The target is a bacterial mannose-6-phosphate isomerase; the sequence shown may be only one domain of it.

Target: MNALPESSQNVSATTIRPWGSFTVLEEGKGYKIKRIEVKPGHRLSLQMHHHRSEHWIVVSGTAKVICGDQEIMLSSNQSTYVPQCTAHRLANPGVIPLIIIEVQNGEYLGEDDIVRFHDDYARVENK

Starting binder, an 85-residue minibinder: MANKKLTEKEQLNNLKLLSLARRATLRYEKKKGNFSDSVYESLLKNFKKELKELAKKSKDSSKLGKAIAEAIKAVADEAKKLAKQ

A model of the two together, with the target as the first chain:
């Protein structure tokens, strides 16, 4: 009974970004699960995705989340939902690393499905 | 923007994804050497809170209640597997 093949999870190498890092923990039909680590005082770009929604679960630290016209604070074990086509941003206002699990759901989960409205790291580095 | 309510299929799919996310979290913590009863209990407590809030937003259905129980059981079963490793 218990040897069924949900064991096809393929944890990827960690991808480094200026704000921290992410690791794909699992992916399958219509979903992708990432662990995201955000350095203290850093934030991801304000962004949107055309073809997916996301669930964010805080593992440790404190998240400041923009989602649409709402701004909320999440602590360990709290979560929020980001609808498809909704502007959102994940930020770490705290002094320890923020760790979240992000579950993506949709028909297309490519990393190129992103529209960035504001990105701290691209605009700080002028030519 | 009328009362857009998630379809039953969408609600059930979201439950599956939330359960998968919690199980993936436990597997990651085990791999990192951080798995413990307290990690599992905290994660499960939060998951149950989230599912209770989801149930409040849905005024029916015995299918949703059954799916919630199954989602919780799947997380518990994953934790039992990891504890034996």
């Amino acid at each position: 009974m218990n040897a069924l093949p949900e064991s096809s999870q393929n944890v990827s190498a960690t991808t480094i970004r200026p704000w921290g890092s992410f690791t794909v923990l699992e992916e399958g039909k219509g979903y992708k699960i990432k662990r995201i680590e955000v350095k203290p005082g850093h934030r991801l770009s304000l962004q949107m995705h055309h073809h997916r929604s996301e669930h964010w679960i805080v593992v440790s630290g404190t998240a400041k989340v923009i989602c649409g016209d709402q701004e909320i604070m999440l602590s360990s074990n709290q979560s929020t939902y980001v609808p498809q086509c909704t502007a959102h941003r994940l930020a770490n206002p705290g002094v320890i690393p923020l760790i979240i699990i992000e579950v993506q759901n949709g028909e297309y989960l490519g990393e190129d499905d992103i529209v960035r409205f504001h990105d701290d790291y691209a605009r700080v580095e002028n030519k | 923007m009328a009362n857009k309510k998630l379809t039953e299929k969408e609600q059930l799919n979201n439950l599956k994804l939330l359960s998968l996310a919690r199980r993936a979290t436990l597997r990651y913590e085990k791999k990192k050497g951080n798995f413990s009863d307290s990690v599992y209990e905290s994660l499960l407590k939060n998951f149950k809170k989230e599912l209770k809030e989801l149930a409040k937003k849905s005024k029916d259905s015995s299918k949703l209640g059954k799916a919630i129980a199954e989602a919780i059981k799947a997380v518990a079963d994953e934790a039992k597997k990891l504890a034996k490793q």

The structures here are models, and every verdict on binding is likewise computed, from how a structure prediction model scored the interface, not measured.

The first mutant carried L17T+L20Q+R27Q, all on the binder's helix 1. In the starting design, the first incumbent, L17 packed against the target's Y31, V103 and N105, L20 against Y31 and I33, and R27 against Q9 while forming a salt bridge with E26. Of the two, the incumbent was by a wide margin the predicted better binder, and it stayed unchanged. The mutant's interface was not modelled with confidence, so its new contacts are unknown. Polar side chains probably suited the apolar patch around Y31 and I33 poorly, and neutral Q27 could not keep a salt bridge.

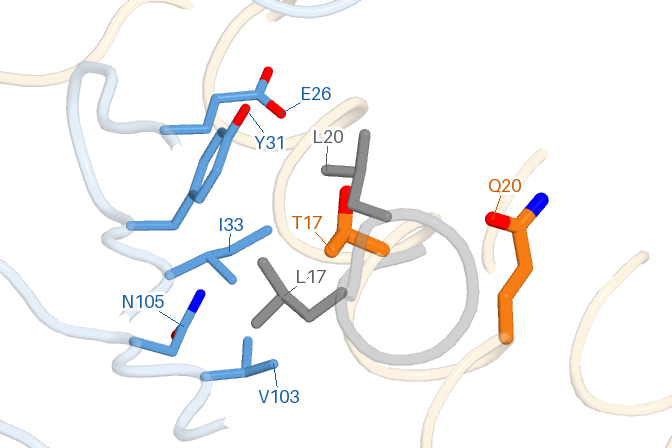
L17T and L20Q near the target's Y31, I33, V103 and N105, with the old side chains in gray, the new ones in orange and the target's residues in blue. Here and below, any dashes link polar atoms that lie close in one sampled model; the text counts only contacts that most of the models share.

The next mutant combined N13Q+R23K on helix 1 with K81E on helix 3. N13 had hydrogen-bonded to the target's N105, R23 had no steady contact, and K81 only grazed the target's E6. N13Q+R23K+K81E on the target: probable impairment, plain but not drastic, so the incumbent was kept. No reliable contacts could be read from the mutant. One likely factor is that K81E set a negative charge near the equally negative E6.

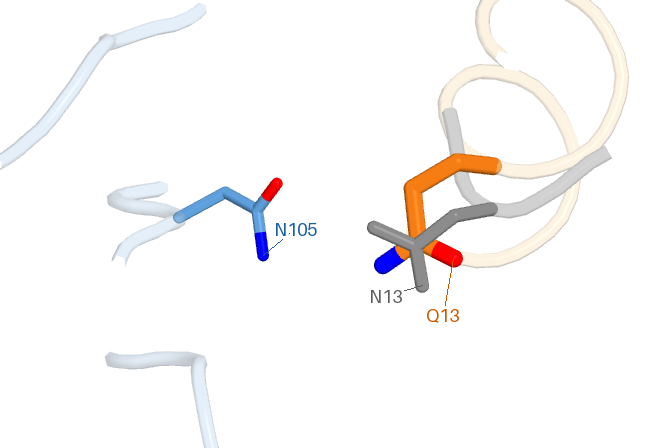
N13Q beside the target's N105.

A21Y+R22M changed two neighbors on helix 1. A21 had packed on the target's V103, and R22 on its I57. Per the model, A21Y+R22M probably lowered affinity for the target, and by a great deal; the incumbent stood. The new side chains had no trustworthy placement. Tyrosine is far bulkier than alanine, and may not have fitted where A21 sat close to the target's strands.

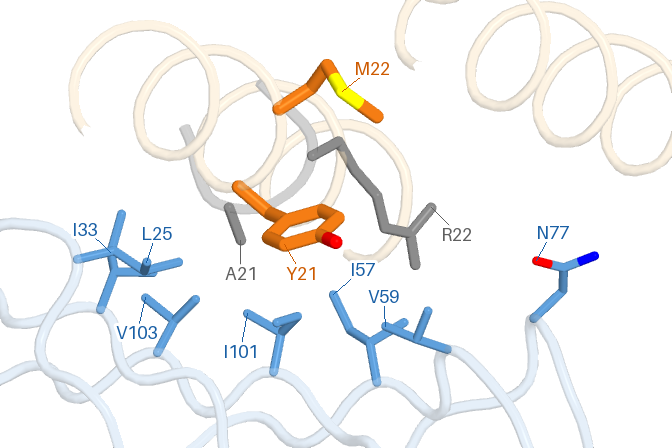
A21Y and R22M among the target's I33, I57, I101 and V103.

A24S+K31R on helix 1 were joined by E78M on helix 3. A24 had packed on the target's I33, K31 had no steady partner, and E78 had lain near the target's E6, a pairing of like charges. The A24S+K31R+E78M mutant was predicted to lose much of its affinity, and none of its edits was carried forward. Its contacts could not be assigned. Serine is about as small as alanine but polar, which may have suited I33 less well. Removing the like charge at E78 did not rescue the group.

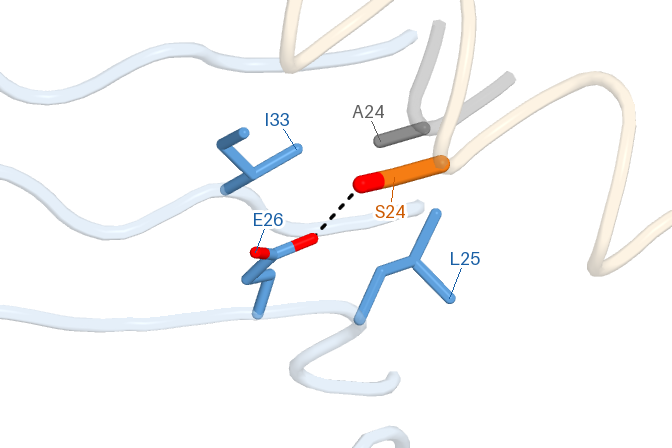
A24S near the target's L25, E26 and I33.

Next came A21D+E78F, again touching helices 1 and 3. A21 had rested on the target's V103, and E78 had faced the like charge of E6. With A21D+E78F, the binder was expected to bind the target far less avidly, and the incumbent remained. The modelled interface was too uncertain to show what either new residue met. A charged aspartate in place of alanine beside apolar V103 is the likelier liability, though the pair was not separated.

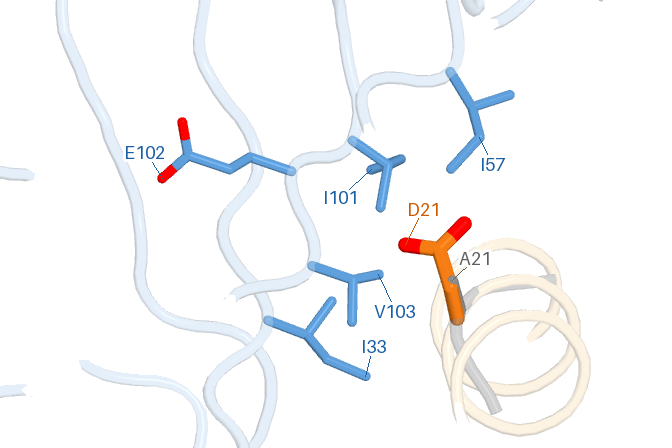
A21D, laid onto the earlier design's pose, near the target's I57, I101 and V103.

L17I+L20W kept two helix 1 positions apolar. L17 had packed on the target's Y31, V103 and N105, and L20 on Y31 and I33. For this binder, L17I+L20W was predicted to hinder binding severely, leaving the incumbent in place. No dependable new contacts emerged. Since both replacements were apolar, loss of greasy character cannot be the whole story; the much larger tryptophan may have been hard to accommodate.

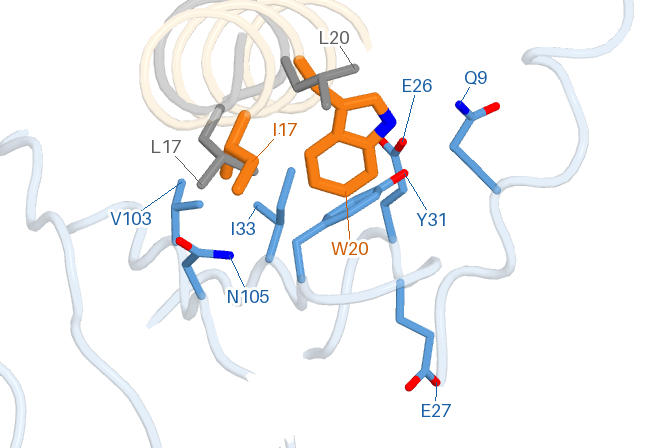
L17I and L20W, laid onto the earlier design's pose, near the target's Y31, I33, V103 and N105.

L17S+Y28D altered both ends of the helix 1 contact surface. L17 had covered the target's Y31, V103 and N105, while Y28 had packed on L25 and R35. Of the two, the incumbent was again the predicted better binder, by a large margin, and it was retained. The mutant gave no interface firm enough to interpret. Both edits removed sizeable, largely apolar surface, which probably cost packing.

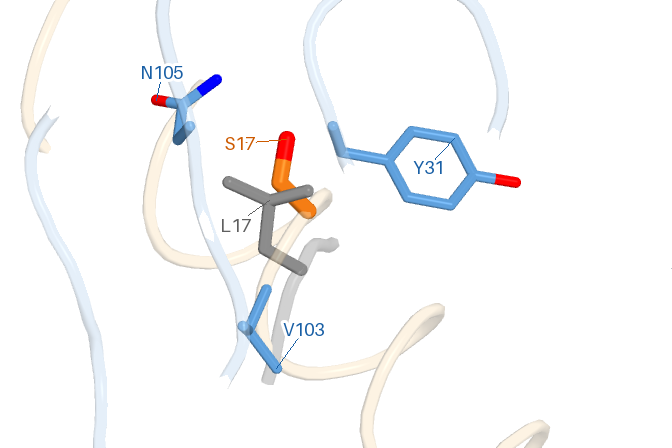
L17S, laid onto the earlier design's pose, near the target's Y31, V103 and N105.

A21E+E78I paired a helix 1 edit with one on helix 3. A21 had packed on the target's V103; E78 had sat near E6 with the same charge. A21E+E78I on the target: probable impairment, and a large one, so the incumbent held. Where the new side chains would settle was unclear. Glutamate is both larger than alanine and charged, a poor expected match for V103.

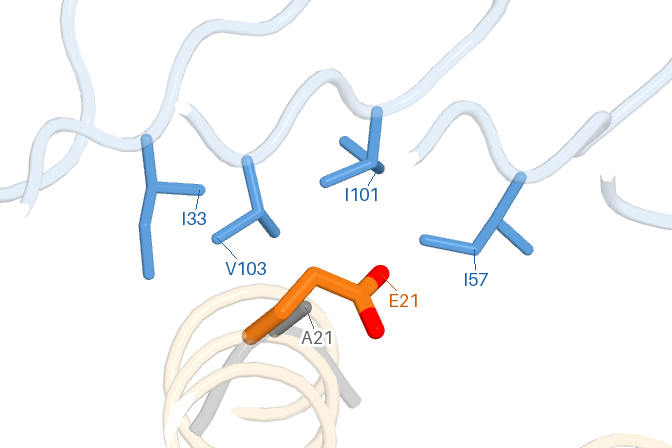
A21E, laid onto the earlier design's pose, near the target's I33, I57, I101 and V103.

N3P in a loop joined E10Q+L17M on helix 1. Neither N3 nor E10 had a steady contact with the target, whereas L17 had packed on its Y31, V103 and N105. Per the model, N3P+E10Q+L17M probably boosted affinity for the target, by a plain step, and all three edits were carried into the new incumbent. M17 packed on the target's H55 and N105, while P3 and Q10 still touched nothing steadily. Elsewhere, the binder's Y28 no longer packed on L25. The contacts do not explain the gain, and no single edit can be credited.

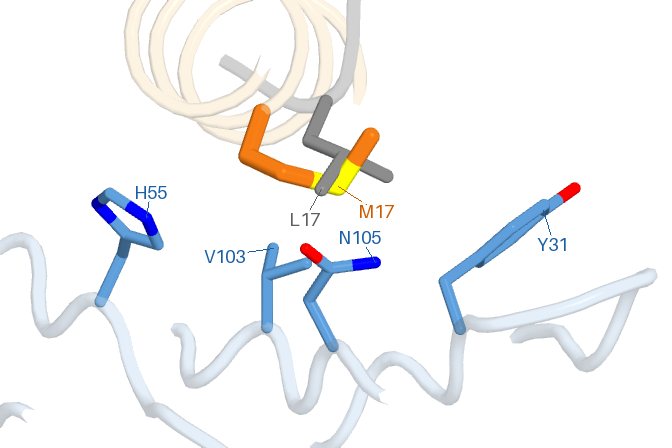
L17M near the target's Y31, H55, V103 and N105.

L20R+T25I on helix 1 came with E50D on helix 2. In this incumbent L20 packed on the target's Y31 and I33, T25 lightly touched I57, V59 and I101, and E50 packed on S79 and hydrogen-bonded to both its side chain and its backbone. The L20R+T25I+E50D mutant was predicted to lose affinity, to a plain degree, and the incumbent was kept. R20 packed on and hydrogen-bonded to Y31 but no longer reached I33; I25 packed on I57, V59 and I101; D50 kept only the hydrogen bond to the S79 side chain. Y28 regained L25 and lost I101. The shorter aspartate may account for the thinner hold on S79, and the better packing of I25 did not offset the group's losses.

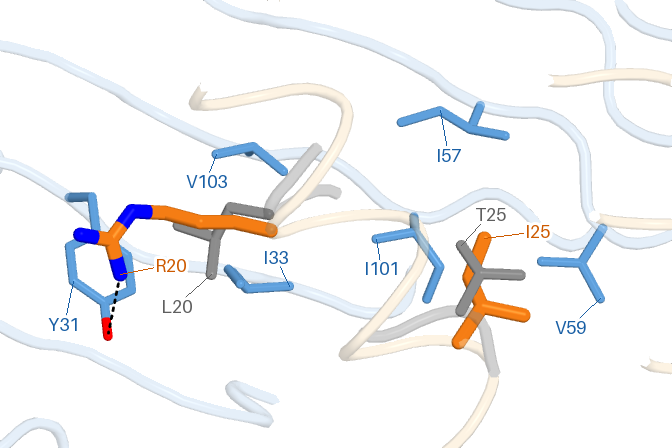
L20R and T25I near the target's Y31, I33, I57, V59 and I101.

A24E+T25S on helix 1 were tried with L43H on helix 2. A24 had packed on the target's I33, T25 had brushed I57, V59 and I101, and L43 had made slight contact with N77. With A24E+T25S+L43H, the binder was expected to bind the target much less avidly, so the incumbent stayed. Its contacts could not be read with any assurance. A charged glutamate facing I33 is a plausible cause.

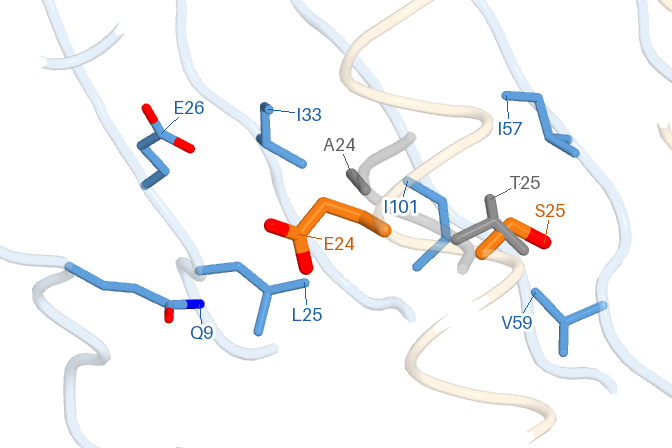
A24E and T25S near the target's I33, I57, V59 and I101.

L6R in a loop, A24N on helix 1 and L43V on helix 2 made up the following mutant. L6 had grazed the target's Y81, A24 had packed on I33, and L43 had skimmed N77. For this binder, L6R+A24N+L43V was predicted to hinder binding strongly, and the incumbent was unchanged. No clear set of new contacts was available. Asparagine is larger and more polar than alanine, so it probably matched I33 less well.

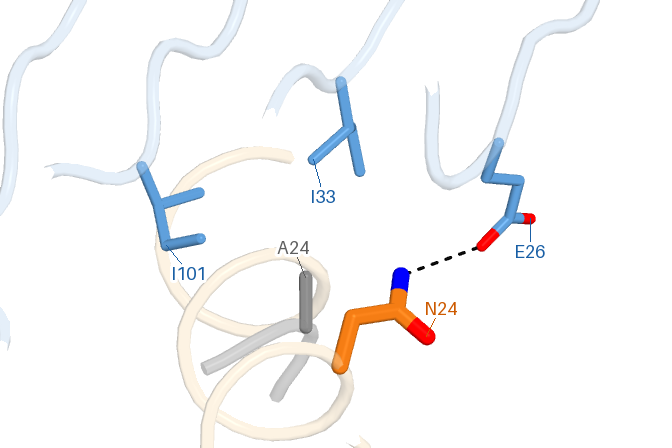
A24N near the target's E26, I33 and I101.

N13Q+L20A+R27N spread three edits along helix 1. N13 had hydrogen-bonded to the target's N105, L20 had packed on Y31 and I33, and R27 had held a salt bridge with E26. Of the two, the incumbent was much the better predicted binder, and it was kept. The mutant's interface was left unresolved. Alanine offers less apolar surface than leucine, and neutral N27 could not preserve the salt bridge.

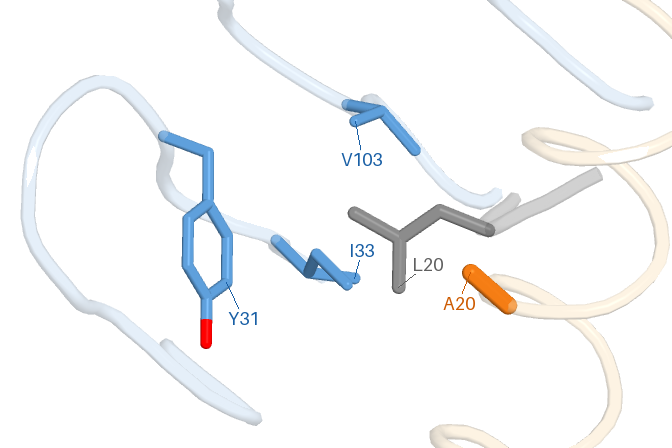
L20A near the target's Y31, I33 and V103.

L18I+A21S made two conservative-looking changes on helix 1. L18 had packed on the target's H55, and A21 on I57 and V103. L18I+A21S on the target: probable impairment, again large, and the incumbent stood. The model did not settle on an interface for it. Serine's polarity between I57 and V103 may have hurt, but the share owed to L18I is unknown.

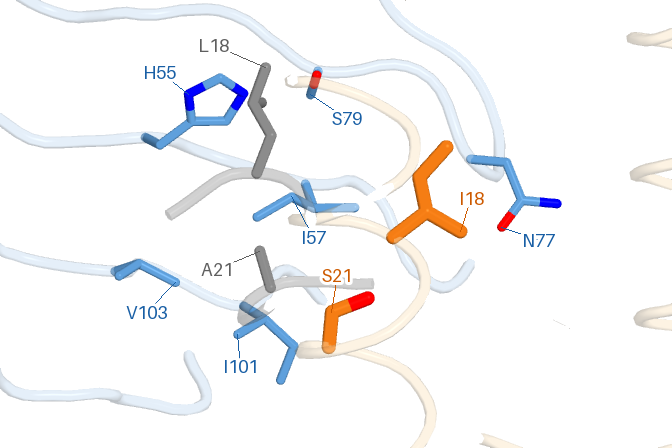
L18I and A21S near the target's H55, I57 and V103.

L18A on helix 1 was paired with L43I on helix 2. L18 had packed on the target's H55, and L43 had only lightly touched N77. Per the model, L18A+L43I probably boosted affinity for the target, by a large step, and both edits were carried into a new incumbent. A18 now just grazed H55, while I43 packed on N77. Elsewhere T25 gained packing on I57, and R22 lost a hydrogen bond to the backbone of N77. Closer packing by I43 may have helped, but these modest shifts do not explain so large a gain.

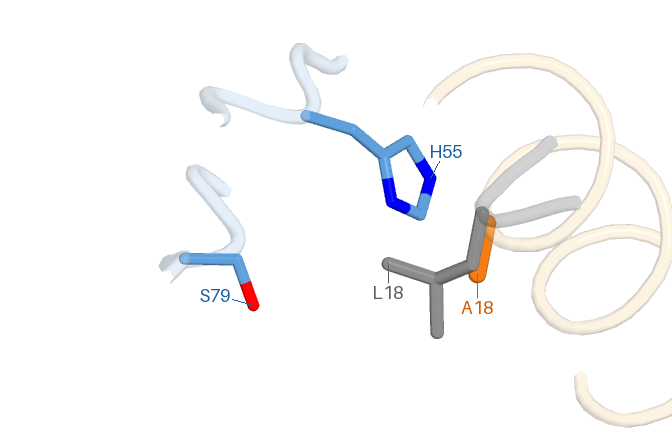
L18A near the target's H55 and S79.

M17Y+L20H+R22L all fell on helix 1. M17 had packed on the target's H55 and N105, L20 on Y31 and I33, and R22 on I57 while hydrogen-bonding to S79. The M17Y+L20H+R22L mutant was predicted to lose a great deal of affinity, and the incumbent was retained. Its new contacts remained uncertain. Leucine at 22 could not hydrogen-bond to S79 through its side chain, one probable loss among three edits.

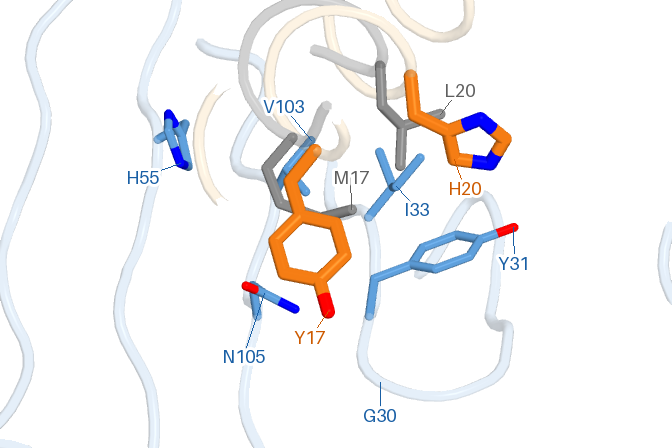
M17Y and L20H, laid onto the earlier design's pose, near the target's Y31, I33, H55 and N105.

The overall best design was therefore the starting binder with N3P+E10Q+L17M+L18A+L43I, predicted to bind far better than the start.

Final binder: MAPKKLTEKQQLNNLKMASLARRATLRYEKKKGNFSDSVYESILKNFKKELKELAKKSKDSSKLGKAIAEAIKAVADEAKKLAKQ

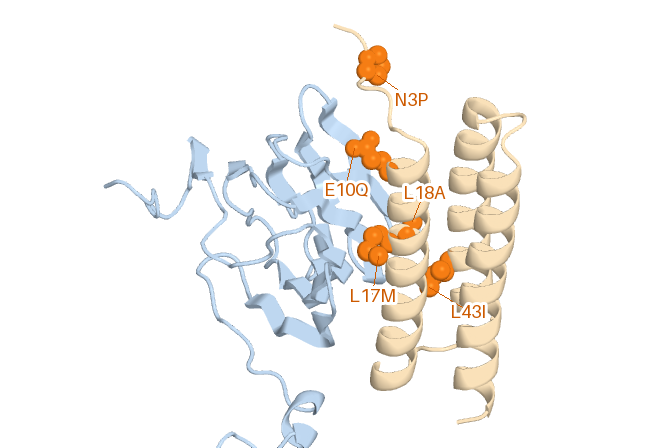
The whole final complex, with the target in pale blue, the binder in pale orange and the side chains that differ from the start as orange spheres.

What this target wants, by these predictions, is a helix 1 that lays apolar side chains on its strands and frames them with a few polar contacts. Every edit was tested in company, so the lessons for single positions stay tentative. Position 17 favored leucine or, in the improved group, methionine; threonine, serine, isoleucine and tyrosine all sat in losing groups. Position 20 favored leucine against Y31 and I33, since polar, charged, smaller and bulkier substitutes all came with losses. Positions 21 and 24 favored alanine: even serine appeared only in losing groups, and larger or charged residues are best avoided there. Alanine at 18 and isoleucine at 43 arrived together in the largest gain.

Around this core, the predictions favored keeping N13 for N105, R22 for I57 and S79, R27 for its salt bridge with E26, Y28 for R35 and the nearby strands, and E50 for S79. S42 and N46, both meeting N77, were never varied. The case at 25 is open, as both isoleucine and serine fell in losing groups. So is the case at 78, where each attempt to remove the like charge near E6 came with a change at 21 or 24.